Interviewer: The target is a 4Fe-4S single cluster protein from Azospirillum.

Target sequence: MYALSNSVVPSPFDNEKEAILAWEQGKEVVTNRPVLLSIESTSVCNLRCVMCPHAIGAVHRPKHMDQEIAGKLENFLKSAKNVQLHGIGEPLLSPAFWQFLSAIRDNHQAHIEVNSNAVLLTDSAIEKILDSNLSTINISLDACSREMYKKIRGESFEKVAKNIQRLCDKRNERKNSKLKVWLNMTIMKENYKEIVHFVHFAKAVGADHTHFNDLNDFDAEALASWMVTRGDFTFRYAEQMIGDIIEDVTKSLQEAKSHAEILKIGFSISGNKKLHLE

Starting minibinder: MKRIRIEGPGASAELDEDSVVFTANMPREEFGEVLEEVYRLTRDINIEMGAGFMIGEVRLEEDRIEVEFVFEDPEAAERFADALREVLKRRR

Here is the predicted structure of the unmutated complex.
């Protein structure tokens, strides 16, 4: 009788080995579990960021993942090597997110990450995150000034900045925490002049890394109609894309990389083919 | 409104209301250590007083860096400037 490896939850390493063997053998039907798992636990968000589909009503019927579905996914989380616990919603709002974080507490073989706006980082949320085996929290911040943050994300910059700092400070108190805190800026015409300031702010609050990307490419008709008004600020997606100022943005990113090296803080970029540093 | 200037060997700070401008005039290889200490103090003030801050102007030149800190309230800026006095003393 062939072994019933699927009836026992394999370790992440054993599951990865099985997946590699199946790929090398050209199998069309595999017995391994998913090695990379990306889970959107909710499509509900507490923000209406100008570049997010939430702001234009494009998120269809936001909801939290059903508890029964979450329960079925827990065993897959235990065998994955890479776990991403984010999507279009804010994970900190999701009961299933906290359930998954608890379920993977003992998975020491995986890289586990989440994207969050960090507005809901209460003391209780911070303790649950630090008690977990989370590897990285990527904080979508996009600004480091009061006015710019309010324009883009519609919340108090001071509030989110204090939350980030408390997370970093409490992590450092634990000595044993492996958690990396990344701050992310989505670059647009409105905010690109803050790129260097963002690196300094990230160091100042105790973050480990700054990451920069540009706006997503969407269909041209969608971009042309994407407009969000906040106070006296009007965001037009197509007008905020950086293609026609790429030289100025690249100069700012090159300067920021130099500052990040001085400050000994992580620095990276991703995005479409327009962003390139040598 | 209180305006204070603090001087130390190779570094200075200037307080103006809710703003503190920190300037380091030293070899570039020394910036990392001094800025690490300065940024640790900003976190300490935020914890102590519950007052947020922002990074204002930043200028990097060959042997000079200038960083502006803008605090939520003037008391936090003053407390930060006082803490910087100790940093600047130790560089003697």
């Amino acid at each position: 009788m062939y072994a019933l490896s699927n009836s026992v939850v394999p370790s992440p390493f054993d599951n990865e080995k099985e997946a590699i063997l199946a790929w090398e053998q050209g199998k069309e039907v595999v017995t391994n579990r998913p090695v990379l798992l990306s889970i959107e636990s909710t499509s509900v968000c507490n923000l209406r960021c100008v570049m997010c589909p939430h702001a234009i009503g494009a998120v269809h019927r936001p909801k939290h993942m059903d508890q029964e579905i979450a329960g079925k996914l827990e065993n897959f989380l235990k065998s994955a090597k890479n776990v991403q616990l984010h999507g279009i919603g804010e994970p900190l709002l999701s009961p299933a997110f906290w359930q998954f974080l608890s379920a993977i507490r003992d998975n020491h073989q995986a890289h586990i990450e989440v994207n969050s706006n960090a507005v809901l980082l209460t003391d209780s949320a911070i303790e649950k995150i630090l008690d977990s085996n989370l590897s990285t929290i990527n904080i979508s911040l996009d600004a480091c000034s009061r006015e710019m943050y309010k324009k883009i994300r519609g919340e108090s910059f001071e509030k989110v900045a204090k939350n980030i700092q408390r997370l970093c400070d409490k992590r450092n108190e634990r000595k044993n925490s492996k958690l990396k805190v990344w701050l992310n800026m989505t670059i647009m015409k409105e905010n690109y002049k803050e790129i260097v300031h963002f690196v300094h702010f990230a160091k100042a609050v105790g973050a480990d890394h700054t990451h920069f990307n540009d706006l997503n490419d969407f269909d041209a008709e969608a971009l042309a109609s994407w407009m969000v008004t906040r106070g006296d600020f009007t965001f037009r997606y197509a007008e905020q894309m950086i293609g026609d100022i790429i030289e100025d943005v690249t100069k700012s990113l090159q300067e920021a990389k130099s500052h990040a090296e001085i400050l000994k803080i992580g620095f990276s970029i991703s995005g479409n083919k327009k962003l390139h540093l040598e | 409104m209180k305006r204070i200037r603090i001087e130390g060997p190779g570094a200075s700070a200037e307080l103006d209301e809710d703003s503190v401008v920190f300037t380091a005039n030293m070899p570039r290889e020394e910036f990392g250590e001094v800025l690490e200490e300065v940024y640790r103090l900003t976190r300490d003030i935020n914890i102590e007083m519950g007052a947020g801050f922002m990074i204002g102007e930043v200028r990097l030149e060959e042997d000079r860096i200038e960083v502006e800190f803008v605090f939520e309230d003037p008391e936090a800026a003053e407390r930060f400037a006082d803490a910087l006095r100790e940093v600047l003393k130790r560089r003697r």

Designer: Every structure and outcome here is a computational prediction, untested by experiment.

Interviewer: The first design changes R to Y at position 28 and M to E at position 54. Is that likely to hurt the interaction?

Designer: No, it is predicted to stay about the same. Y28, in the binder's first helix, rests on target I262 as the arginine did. On the fourth strand, E54 gives up methionine's packing against target F157 but forms a salt bridge with R146. Neither mutation is kept.

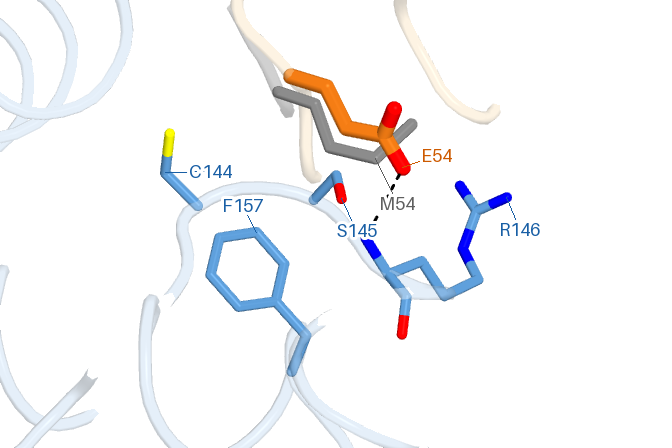
M to E at position 54 near target S145, R146 and F157, with the old side chain gray, the new one orange and target residues blue. Each close-up shows one of several predicted models, with close polar atoms joined by dashes; only those that persist from model to model count as bonds in the text.

Interviewer: Does G to L at position 50 retain less affinity than the current lead?

Designer: No, predicted affinity is about the same. This loop residue hydrogen-bonds to target K162 through its backbone, which leucine does too. The starting design remains the lead.

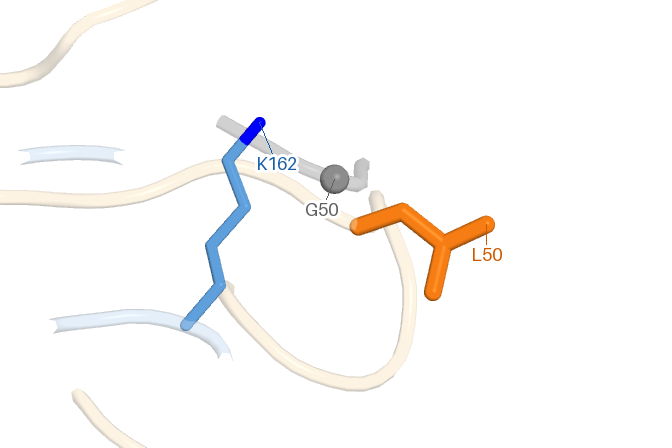
G to L at position 50, beside target K162.

Interviewer: After T to P at position 42, how well does it bind?

Designer: Less well, the prediction says, so T42 stays. Threonine only grazes target Q165 and A204, and proline grazes just Q165. The likelier cause is that proline, lacking a backbone NH, disturbs the first helix.

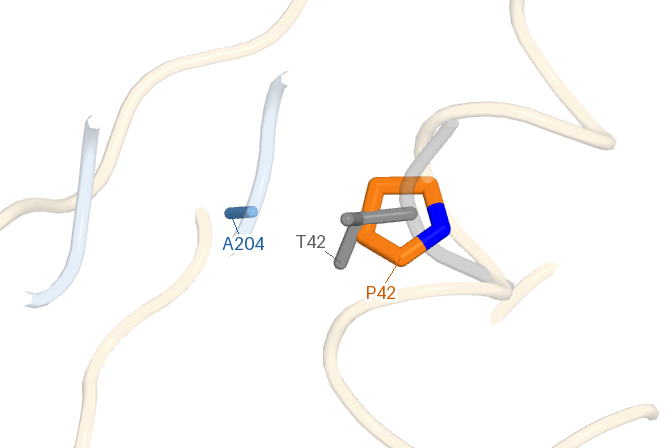
T to P at position 42, near target A204.

Interviewer: With M to E at position 54 alone, is binding tightened or loosened?

Designer: Tightened, in the model. Glutamate still packs against target S145 and R146, and trades the F157 contact for a salt bridge and a hydrogen bond to R146's backbone. A negative charge appears to suit this spot, and the tyrosine at 28 may have masked the benefit earlier. This becomes the current lead.

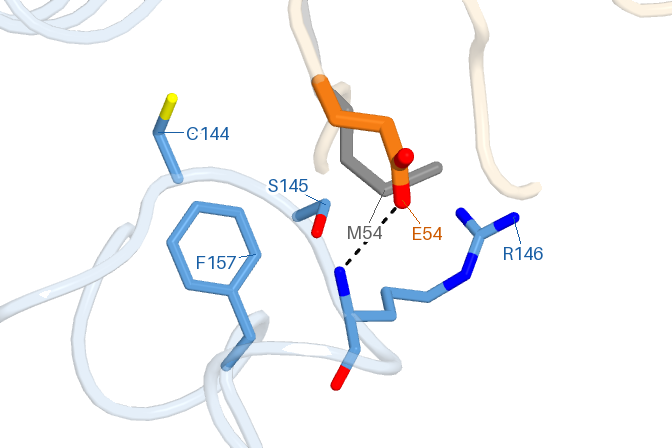
M to E at position 54, with target C144, S145, R146 and F157.

Interviewer: Is L to A at both positions 35 and 60 likely to hurt?

Designer: Yes, weaker binding is predicted, and both leucines stay. L35 in the first helix lies against target L263, and L60 on the fourth strand against H259 and I262. Alanines hardly reach that helix, so lost hydrophobic packing is the probable cost, though I can't divide it between them.

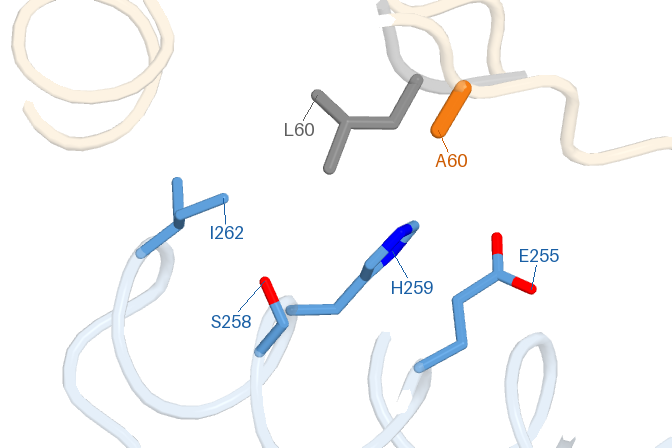
L to A at position 60, facing target E255, S258, H259 and I262.

Interviewer: Does Y to M at position 39, with V to S at position 67, retain less affinity?

Designer: Yes, far less is predicted, so both are dropped. In the first helix, M39 still packs against target K203 and A204 but cannot make tyrosine's hydrogen bond to H200. Position 67, on the fifth strand, only brushes H200 either way, though serine might destabilize the sheet. Either mutation could contribute.

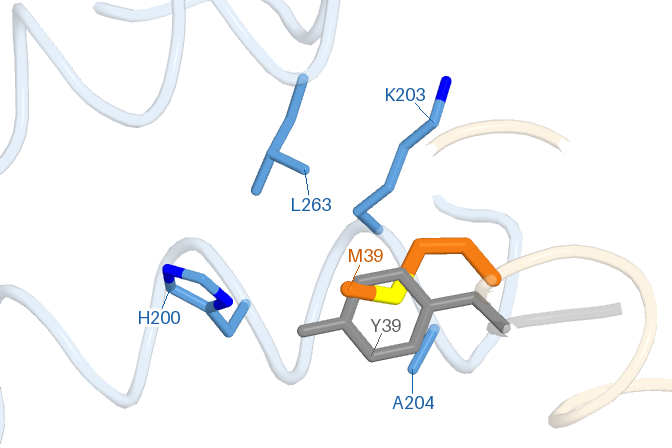
Y to M at position 39, among target H200, K203, A204 and L263.

Interviewer: How well does it bind after R to A at position 79?

Designer: About as well as before, by prediction. Neither residue at this site in the second helix makes lasting contact with the target. The lead is unchanged.

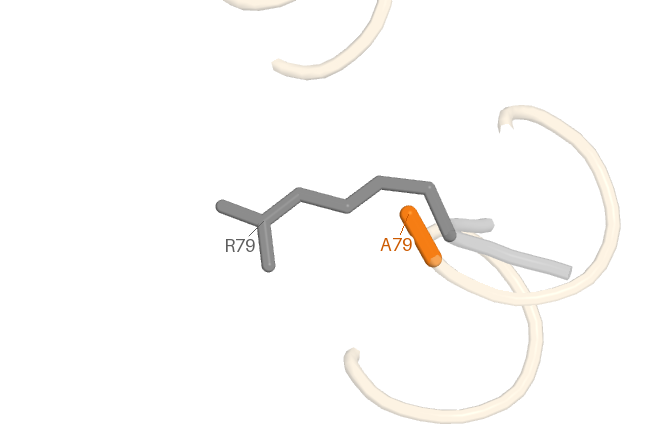
R to A at position 79, with no target residue close enough to draw.

Interviewer: Does E to R at position 54 tighten or loosen binding?

Designer: The model has it loosening greatly. The salt bridge and hydrogen bond to target R146 vanish, and the new arginine merely skims C144 and F157. Like charges presumably repel, completing the pattern: negative beats neutral, which beats positive. E54 stays.

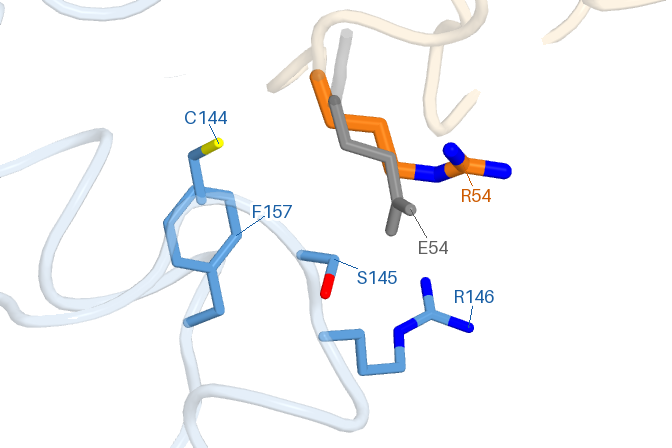
E to R at position 54, near target C144, R146 and F157.

Interviewer: Would Y to S at position 39, with I to Y at position 55, hurt the interaction?

Designer: Yes, it is expected to hurt badly, and neither is kept. S39 loses the hydrogen bond to target H200. Y55, on the fourth strand, touches H197, H200 and F201 as isoleucine did, but the neighboring E54 loses its salt bridge. The bulkier ring may shift the strand, though the two effects can't be separated.

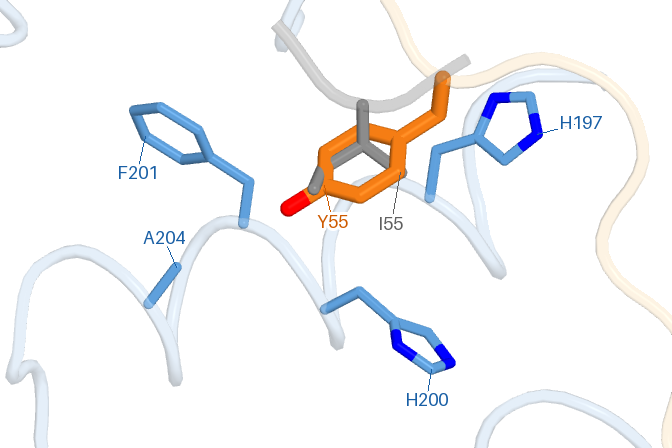
I to Y at position 55, against target H197, H200 and F201.

Interviewer: Does Y to L at position 39, with R to K at position 43, retain less affinity?

Designer: Yes, much less is predicted, and the lead stands. The model finds no reliable bound arrangement, so I can't describe new contacts. In the lead, R43 reaches from the first helix to hydrogen-bond with the backbone of target K203 and A204. Lysine may imitate that poorly, and leucine cannot supply Y39's hydrogen bond.

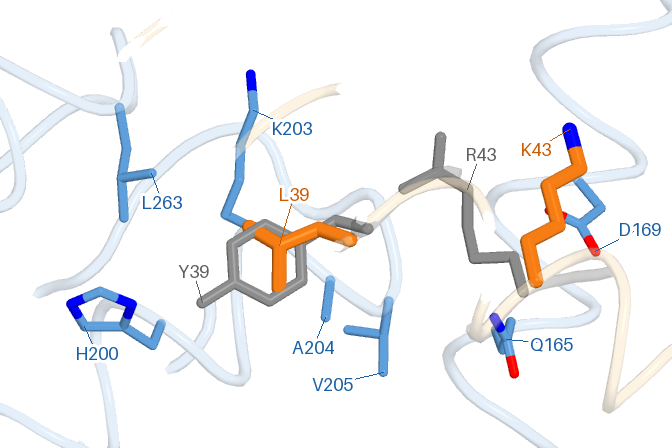
Y to L at position 39 and R to K at position 43, with target Q165, H200, K203 and A204.

Interviewer: After G to N at position 50 and R to Y at position 91, how well does it bind?

Designer: Better, according to the prediction, and this becomes the current lead. The contacts don't readily explain why. N50 loses the backbone hydrogen bond to target K162 and only brushes K162 and R166, while position 91, near the binder's end, has no stable contact before or after. Binder Y39 gains packing on target H200, and I47 on Q165, but R43 loses its hold on Q165. Neither mutation can take the credit alone.

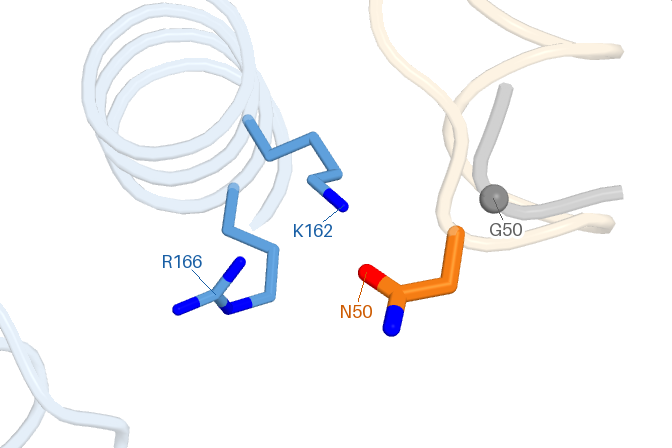
G to N at position 50, near target K162 and R166.

Interviewer: With I to L at position 47 and F to A at position 53, is binding tightened or loosened?

Designer: Sharply loosened, in the model, so both are discarded. F53, on the fourth strand, nestles among target Q165, F201, A204 and V205, and alanine loses all of that. In the first helix, I47 packs against Q165 and D169, whereas leucine just grazes Q165. I suspect the emptied hydrophobic patch matters more, but this pair can't establish that.

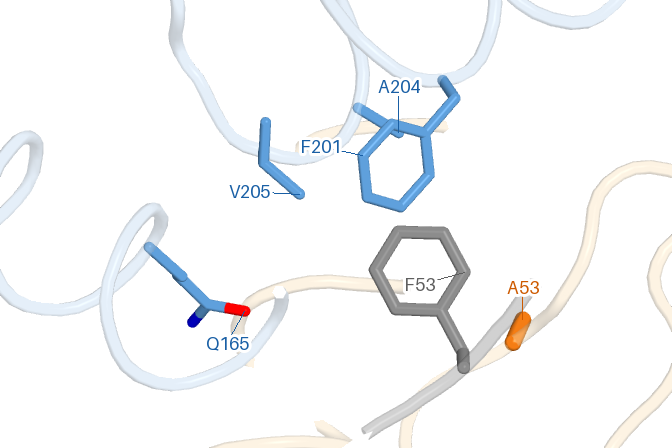
F to A at position 53, facing target Q165, F201, A204 and V205.

Interviewer: Is R to M at position 28, with A to L at position 51, likely to hurt?

Designer: No, little change is predicted. M28 loses only faint contacts with target S258 and I262. Loop position 51 hydrogen-bonds to Q165 through its backbone, which leucine preserves. Binder E72 loses its salt bridge to target K162, with no evident net cost. The lead stays.

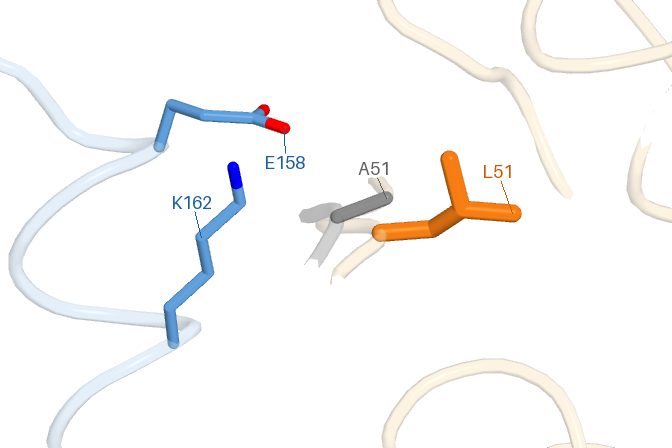
A to L at position 51, with target E158 and K162.

Interviewer: Does Y to T at position 39 retain less affinity?

Designer: Yes, far less is predicted, so Y39 stays. Threonine packs against target A204 and hydrogen-bonds to its backbone, but no longer reaches H200, K203 or L263. This lone mutation suggests that tyrosine's long ring and hydroxyl matter, consistent with the poor results of every design replacing it.

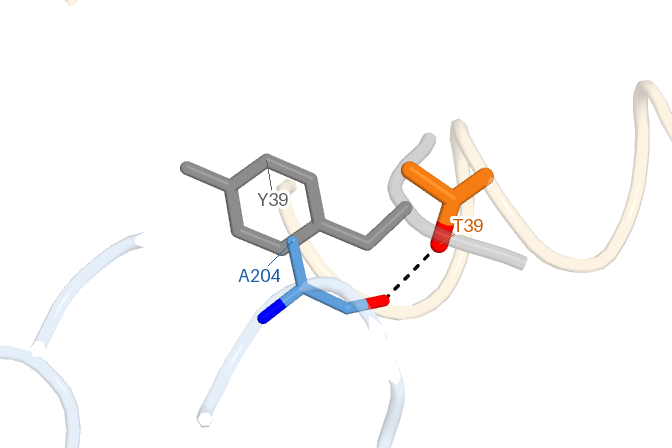
Y to T at position 39 beside target A204, with the old binder laid onto the new pose.

Interviewer: Which design is best overall?

Designer: The current lead, with M to E at position 54, G to N at position 50 and R to Y at position 91. It is predicted to bind far better than the start, with a confidently modelled interface.

Final sequence: MKRIRIEGPGASAELDEDSVVFTANMPREEFGEVLEEVYRLTRDINIEMNAGFEIGEVRLEEDRIEVEFVFEDPEAAERFADALREVLKRYR

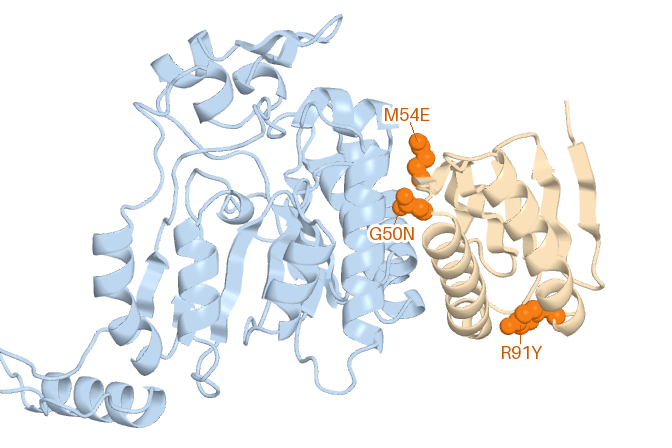
The final complex, with the target pale blue, the binder pale orange and side chains that differ from the start as orange spheres.

Interviewer: What does this target want from a binder?

Designer: Most clearly, the predictions favor tyrosine at binder position 39, hydrogen-bonding to target H200, and glutamate at 54, pairing with R146. With evidence only from paired mutations, they also favor F53 against target F201, A204 and V205, I55 against H200 and F201, and I47 against Q165 and D169. The same caveat covers R43 bonding to the backbone of K203 and A204, and leucines at 35 and 60 against the helix bearing H259 and L263.

Binder positions 28, 50, 51 and 79 appear more tolerant. The predictions argue against positive charge at 54, proline at 42, smaller residues at 39, and trimming the hydrophobic contacts to alanine.